# Swapping side chains on a nanobody against a Sphingomonas plasmid stabilization protein

Target: MKLVWTGRARTDLDRVWLFLAERDIALADGVTREIQLRCDRLVEFPRIAPTVTRDIRQWSMPNIGYVVTYTIDGDQIRIRRVHHAQEDRERA

Starting nanobody, numbered sequentially: QVQLVESGGGSVQAGGSLRLSCAASGRTIDDYNLAWFRQAPGKERENVAVIFLSGELKYYAESVKGRFTISRDNAKNTVYLQMNSLKPEDTAVYYCAANDRGHWRMLKVPGMEYWGQGTQVTVSS

A model of the two together, with the target as the first chain:
């Protein structure tokens, strides 16, 4: 399996960094690094997170408060989105 | 594999303006986070500004917020630093820098993979 970050997921991670860096630059570096290291483990355990719709999987990281959305497309694990767990509360 | 060349440095009176340019070759700037750093005599090299891959997201050091603007021109493969309201404290060698995707230590010298040769900015009172 090969891990691929989409352009949108890269932008999400940059936004996470910027948000945290306004308060604590070392925290911003640490959290974004932890998200990346966790995603690297998907190569070994591609189906660790449950599907939430169709083939989209959502992996919560409660110790840091972030959620990663990914898909498995053939031999690729594609990281689609990164967001804070509380940002996912929008209701119609 | 990207080469960076700075230009636009010089001498200016306090309150004046300068525009630095950083021309990239070998690769497009679309694939890099791009930054300006500066080093004053006897001081550590420090981050001044960062522009992320999207070109919309930017970071500024507190000492330059509101006075400096980082931007890019994809057609010219060039990054700019517009410096307004210059102060003697801004006197330094200014360096253009880049890192590849997956490098998240953007405010630190070790976090940058590619560097230009630097351009001198001197602000007199």
């Amino acid at each position: 399996m090969k891990l691929v970050w989409t352009g949108r997921a890269r932008t999400d991670l940059d936004r996470v960094w910027l948000f945290l860096a306004e308060r604590d630059i070392a925290l911003a570096d640490g959290v974004t690094r932890e998200i990346q290291l966790r995603c690297d483990r998907l190569v070994e355990f591609p189906r660790i997170a449950p599907t939430v719709t169709r083939d989209i999987r959502q992996w919560s990281m409660p110790n840091i408060g972030y959620v990663v959305t990914y898909t498995i497309d053939g031999d690729q694990i594609r990281i689609r989105r990164v967001h804070h767990a509380q940002e996912d509360r929008e209701r119609a | 594999q990207v080469q960076l060349v700075e230009s636009g440095g010089g001498s200016v009176q306090a309150g004046g303006s300068l525009r630095l340019s950083c021309a990239a070759s070998g690769r497009t700037i679309d694939d890099y986070n791009l930054a300006w750093f500066r080093q004053a005599p006897g001081k550590e090299r420090e981050n001044v500004a960062v522009i992320f891959l999207s070109g919309e997201l930017k970071y500024y050091a507190e000492s330059v917020k509101g006075r400096f603007t980082i931007s890019r021109d994809n057609a010219k493969n060039t990054v700019y630093l517009q410096m307004n309201s210059l102060k003697p404290e801004d006197t330094a060698v200014y360096y253009c820098a880049a890192n590849d995707r997956g490098h998240w230590r953007m405010l630190k010298v070790p976090g940058m993979e590619y560097w230009g040769q630097g351009t001198q900015v001197t602000v007199s009172s």

All structures, and all verdicts on whether a swap helps, hurts or preserves binding, are computed rather than measured.

## L53I + Y59W + G102E

Q: L53I + Y59W + G102E and binding?

A: Predicted to impair it, so the start remains the parent, the best design so far. There, CDR2's Tyr59 rests against target Trp17 and Leu18, while binder Leu53 and Gly102 make only glancing contact. The variant has no reliable pose to show which swap hurts.

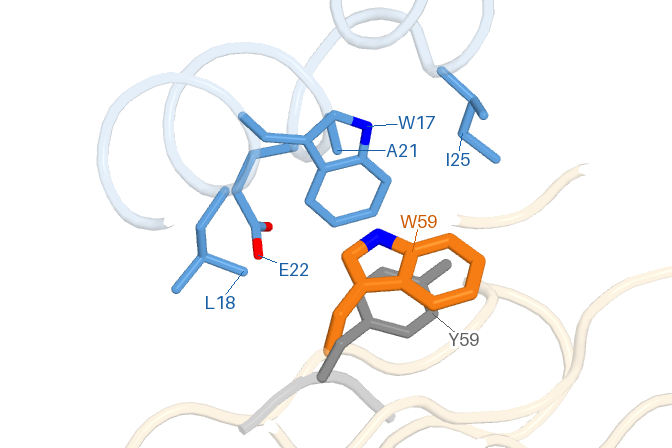
Y59W near target Trp17 and Leu18, with the old side chain gray, the new one orange and the target blue. Only one of the repeated predictions is pictured each time, with dashes for its possible hydrogen bonds; the text counts only contacts that most of the models share.

## F52L + L57Q + L107F

Q: Is F52L + L57Q + L107F likely to hurt the interaction?

A: Yes, predicted binding weakens. CDR2's Phe52 and Leu57 and CDR3's Leu107 together cover target Trp17, Leu18 and Ile25. Reshaping that greasy cover and adding a polar glutamine may spoil the fit, though the new pose is uncertain.

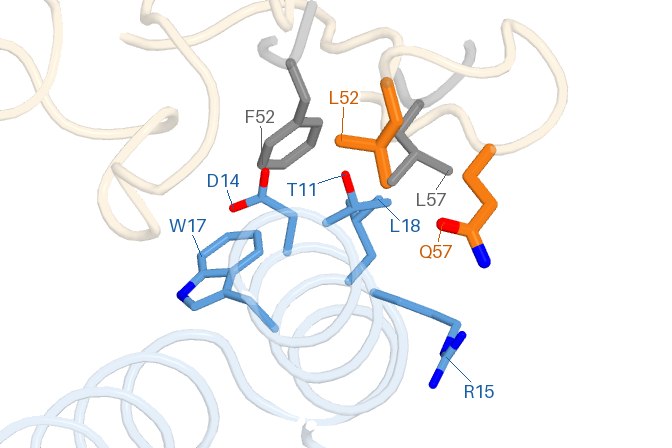
L57Q + F52L beside target Asp14, Arg15, Trp17 and Leu18.

## T28S + E56D + W104I

Q: Does T28S + E56D + W104I improve the fit?

A: No, predicted binding is about the same, and the parent stays. Binder positions 28 (CDR1) and 56 (CDR2) make no lasting contact either way. In CDR3, Trp104 grazes target Asp29 and Thr32, whereas isoleucine settles against Gln36.

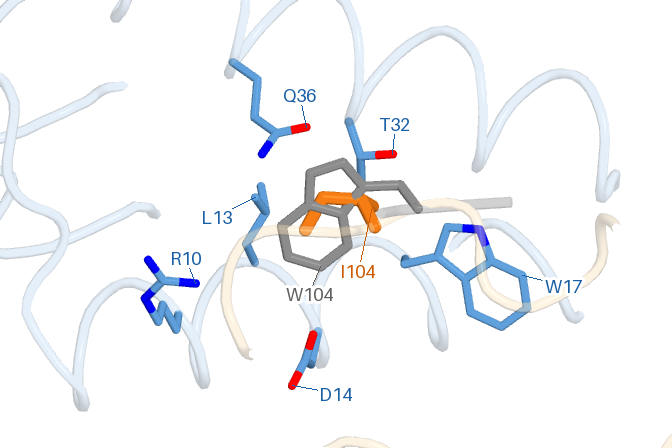
W104I near target Thr32 and Gln36.

## H103I

Q: What does H103I do to binding?

A: It is predicted to impair it. CDR3's His103 has no stable target contact and the variant cannot be placed confidently, so the contacts don't explain the loss.

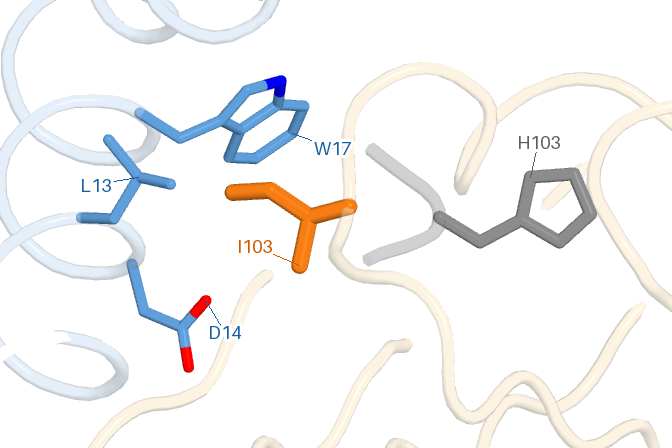
H103I, laid onto the parent's pose, near target Leu13, Asp14 and Trp17.

## F52Y + R101S

Q: Would F52Y + R101S hurt the interaction?

A: Yes, it is expected to. Binder Phe52 lies against target Asp14, Trp17 and Leu18, and CDR3's Arg101 brushes target Arg10. Tyrosine's extra hydroxyl may fit poorly, but with two swaps and no dependable pose, that is a guess.

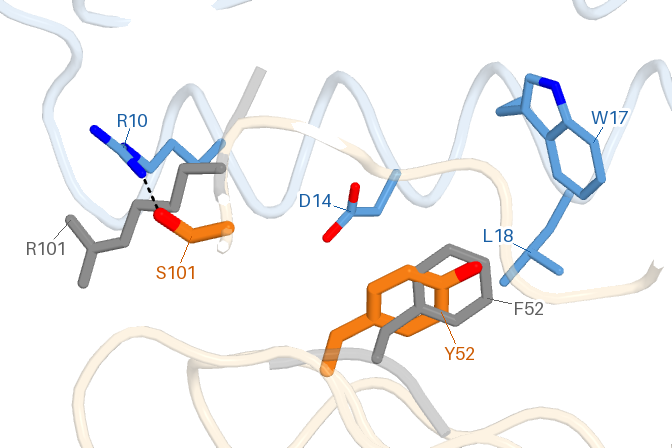
F52Y + R101S with target Arg10, Asp14, Trp17 and Leu18.

## N33F + L57D

Q: Does N33F + L57D improve complementarity?

A: No, modelled binding worsens, with no clear pose. CDR1's Asn33 skims target Asp14, while binder Leu57 leans on target Asp14, Arg15 and Leu18. Aspartate may sacrifice that packing, and phenylalanine may crowd the site.

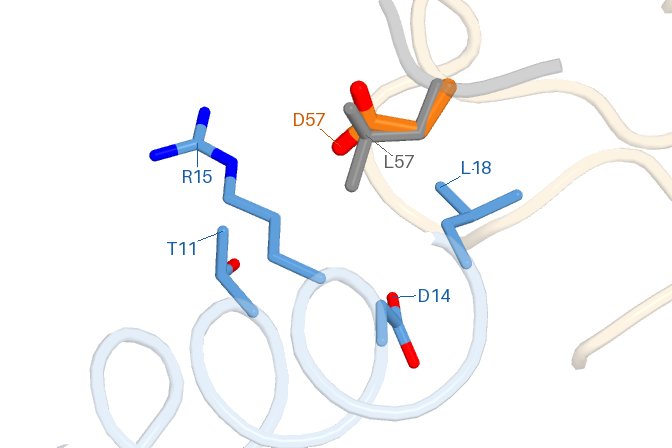
L57D beside target Asp14, Arg15 and Leu18.

## G102P

Q: G102P and binding?

A: Predicted to improve it, and this design becomes the parent. CDR3's Gly102 only grazes target Arg10 and Gln36, whereas proline packs against both and reaches Trp5 and Leu13. Its ring probably fills space that glycine leaves empty, and may stiffen the loop.

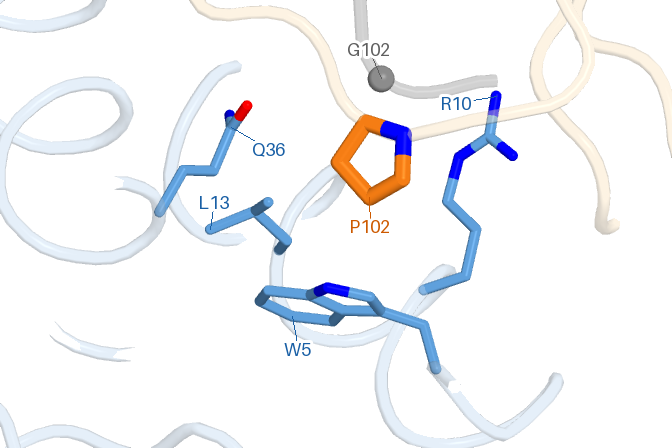
G102P among target Trp5, Arg10, Leu13 and Gln36.

## S54D + M106P

Q: Is S54D + M106P likely to hurt the interaction?

A: No, it is predicted to help, and both swaps join G102P in the parent. CDR2's Ser54 hardly reaches target Thr11, but aspartate packs there and forms a salt bridge with Arg15. CDR3's Pro106 keeps methionine's contact with target Trp17, and binder Arg105 now meets target Asp29. Charge pairing, a firmer loop or both could be responsible.

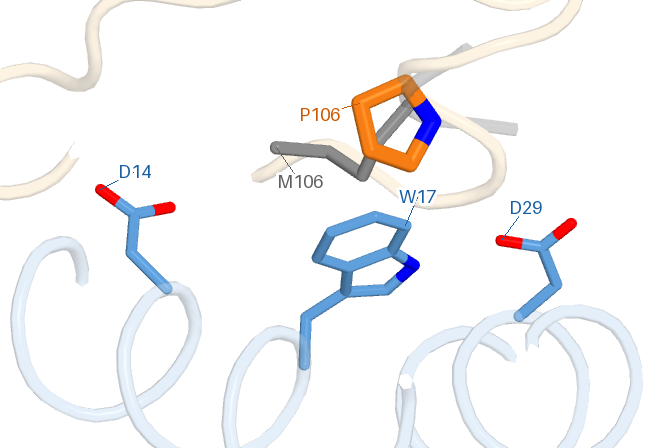
M106P near target Asp14, Trp17 and Asp29.

## F52M + D54E

Q: Does F52M + D54E improve the fit?

A: No, predicted binding worsens sharply, and no convincing pose emerges. Methionine lacks the flat ring that binder Phe52 sets against target Trp17 and Leu18. Glutamate keeps the charge but may be too long to pair neatly with target Arg15.

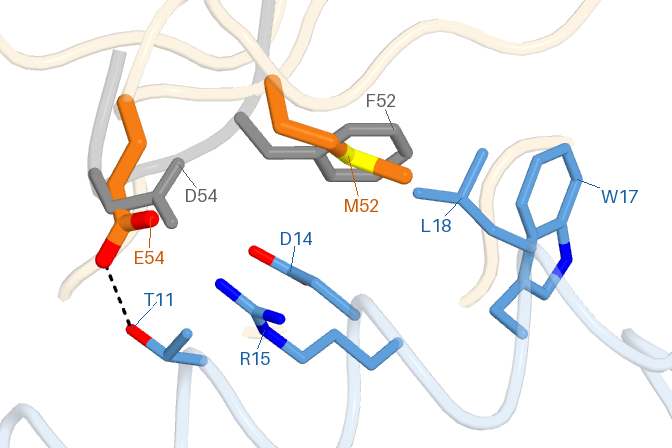
F52M + D54E with target Arg15, Trp17 and Leu18.

## Y59T + N99P + P102M

Q: How does Y59T + N99P + P102M affect binding?

A: It greatly impairs predicted binding. The smaller binder Thr59 loses target Trp17 and only skims Leu18. In CDR3, Pro99 drops asparagine's faint contact with target Arg10, and Asp100 loses its backbone hydrogen bond to that residue.

Binder Met102 keeps proline's contacts with target Trp5 and Gln36 and also meets Arg10, which gains a salt bridge from binder Asp31. The losses apparently outweigh these gains.

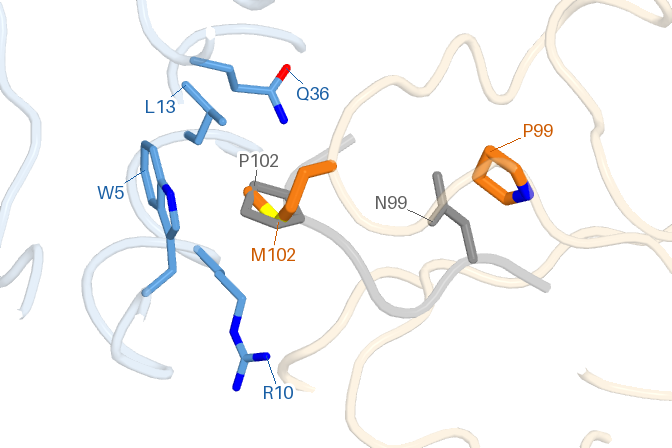
P102M + N99P near target Trp5, Arg10 and Gln36.

## F52I + P106I

Q: Would F52I + P106I hurt the interaction?

A: Yes, the predicted loss is large and the pose unresolved. Binder Phe52 and Pro106 both press on target Trp17, and branched isoleucines may follow its flat surface less well.

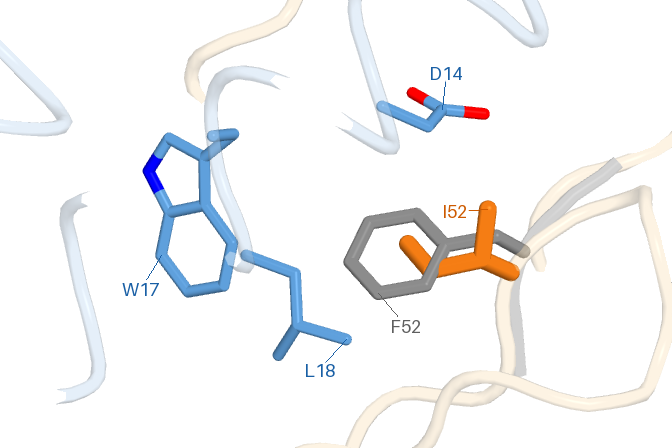
F52I beside target Asp14, Trp17 and Leu18.

## N33G + P106L

Q: Does N33G + P106L improve complementarity?

A: No, modelled binding is far worse. Binder position 33 shifts its light touch from target Asp14 to Arg10, and binder Leu106 still meets target Trp17. However, CDR3's Asp100 loses its hydrogen bond to target Arg10, and its neighbour Arg105 leaves target Asp29, suggesting a disturbed loop.

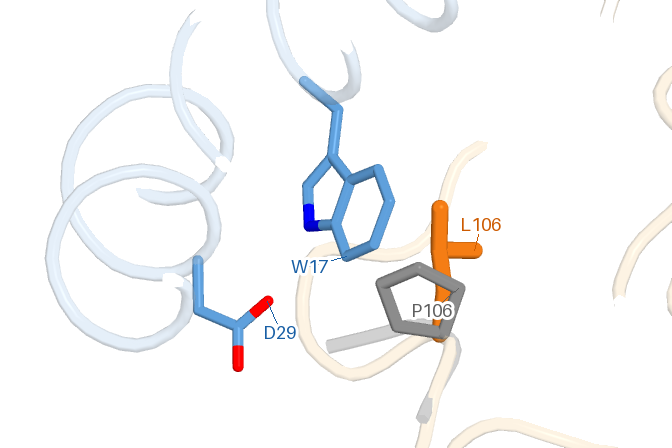
P106L near target Trp17 and Asp29.

## F52G + L57E + H103D

Q: F52G + L57E + H103D and binding?

A: Predicted to impair it severely, leaving no trustworthy pose. Glycine removes the binder's Phe52 ring. Binder Leu57 and, in this parent, His103 both sit near target Asp14, which could repel the two new acids.

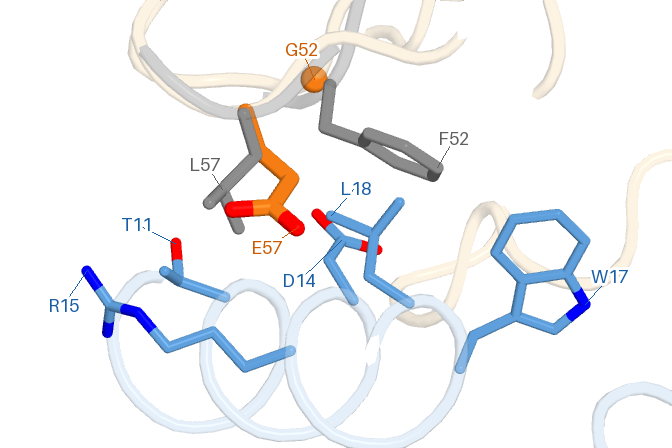
L57E + F52G, laid onto the parent's pose, near target Asp14, Trp17 and Leu18.

## N33I + F52H

Q: Is N33I + F52H likely to hurt the interaction?

A: Yes, predicted binding falls steeply, and placement is uncertain. Histidine keeps a ring but may be too polar for target Trp17 and Leu18, while isoleucine removes a polar group near target Asp14.

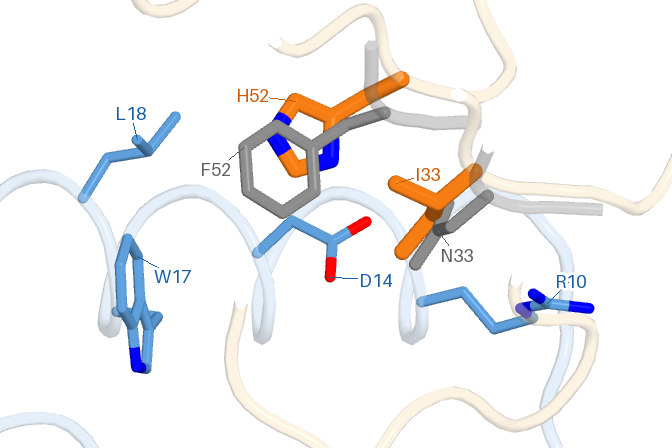
F52H + N33I with target Asp14, Trp17 and Leu18.

## D100L

Q: Does D100L improve the fit?

A: No, computed binding worsens. Binder Asp100 has a backbone hydrogen bond with target Arg10, which leucine merely brushes. The acidic side chain may help hold CDR3 near that positive charge.

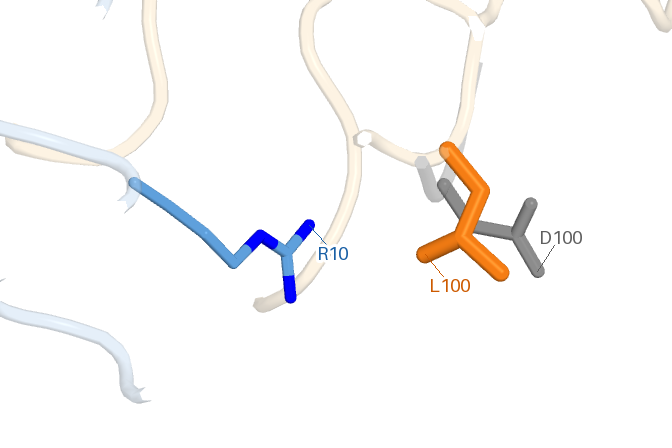
D100L beside target Arg10.

## F52N + Y59W + D100G

Q: What does F52N + Y59W + D100G do to binding?

A: It is predicted to impair it greatly. The swaps alter both CDR2 rings on target Trp17 and Leu18, plus the residue hydrogen-bonded to target Arg10. With no reliable pose, their effects cannot be separated.

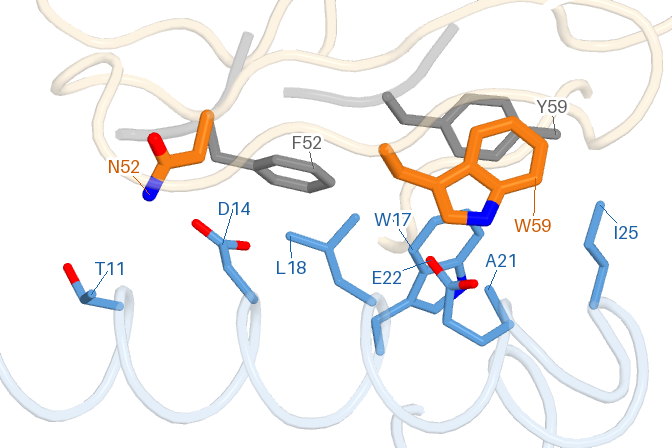
Y59W + F52N near target Trp17, Leu18 and Ile25.

## F52S + W104L

Q: Would F52S + W104L hurt the interaction?

A: Yes, a large loss is expected, with no settled pose. Serine is probably too small to replace the binder's Phe52 ring. Binder Trp104 lies against target Arg33 and Gln36 in this parent, so its replacement may also matter.

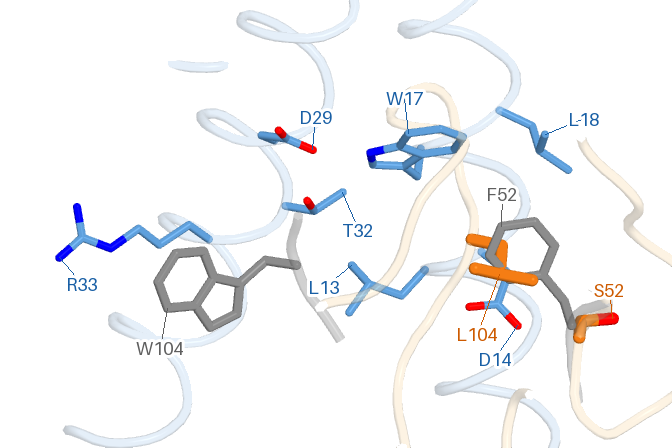
W104L + F52S, laid onto the parent's pose, near target Trp17, Leu18 and Arg33.

## D100A + W104E

Q: Does D100A + W104E improve complementarity?

A: No, predicted binding is much worse and the pose doubtful. Alanine may loosen the hold on target Arg10, as leucine appears to. Glutamate puts a charge where tryptophan offers a broad surface to target Arg33 and Gln36.

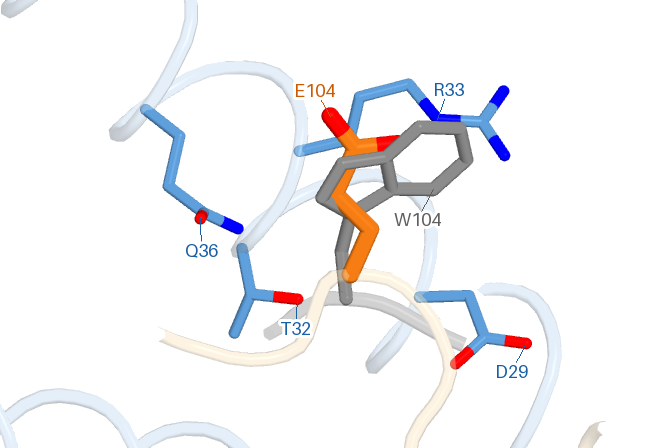
W104E near target Asp29, Arg33 and Gln36.

## L53R + H103I + W104T

Q: L53R + H103I + W104T and binding?

A: Predicted to improve it, and all three are kept. CDR2's Arg53 retains leucine's packing on target Arg10, despite their like charges, and adds a salt bridge to Asp14. Where histidine only grazes, binder Ile103 nestles against target Leu13, Asp14, Trp17 and Thr32, with a backbone hydrogen bond to Gln36. Binder Pro102 also regains target Arg10.

In exchange, binder Thr104 only skims target Gln36, and binder Asp54 and Leu57 stop packing on target Thr11 and Asp14, respectively. Since H103I alone fares worse in the starting design, isoleucine's value probably depends on its surroundings, perhaps the prolines or a smaller neighbour at 104.

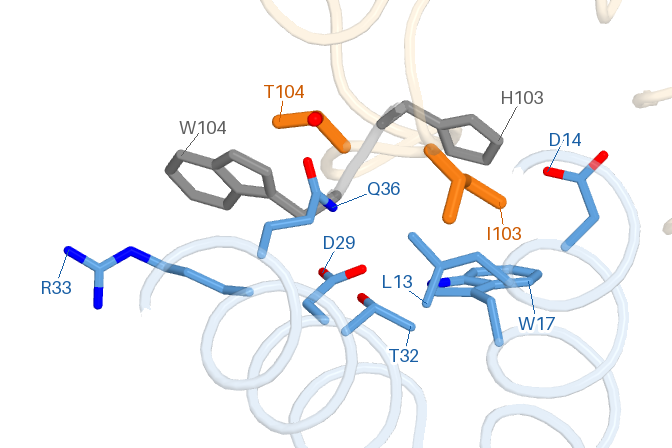
H103I + W104T among target Leu13, Trp17, Thr32 and Gln36.

## L53R + S54D + G102P + H103I + W104T + M106P

These swaps together give the best design, with a confidently modelled interface and far better predicted binding than the start.

Final sequence: QVQLVESGGGSVQAGGSLRLSCAASGRTIDDYNLAWFRQAPGKERENVAVIFRDGELKYYAESVKGRFTISRDNAKNTVYLQMNSLKPEDTAVYYCAANDRPITRPLKVPGMEYWGQGTQVTVSS

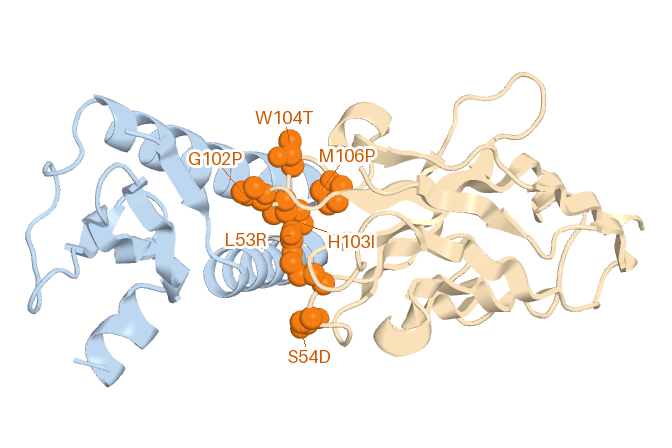
The final complex, with the target pale blue, the binder pale orange and the swapped side chains as orange spheres.

## What this target wants

The predictions favor a hydrophobic cover over the target's helical Trp17, Leu18 and Ile25, supplied by binder Phe52, Leu57, Tyr59, Pro106 and Leu107. Beside it, they favor compact nonpolar side chains toward target Trp5, Leu13 and Gln36: binder Pro102 and, with its accompanying swaps, Ile103.

The target's charges suit polar partners. Binder Arg53 and Asn33 meet target Asp14, binder Asp54 pairs with target Arg15, and binder Asp100 holds target Arg10 through a backbone hydrogen bond. Binder position 104 can do without tryptophan in some settings.

The predictions argue against removing binder Asp100 and, less directly, against polar side chains at 57 or replacing Tyr59 or either new proline. Every design that replaces binder Phe52 fares worse, although always alongside other swaps, so keeping that ring is the safer choice.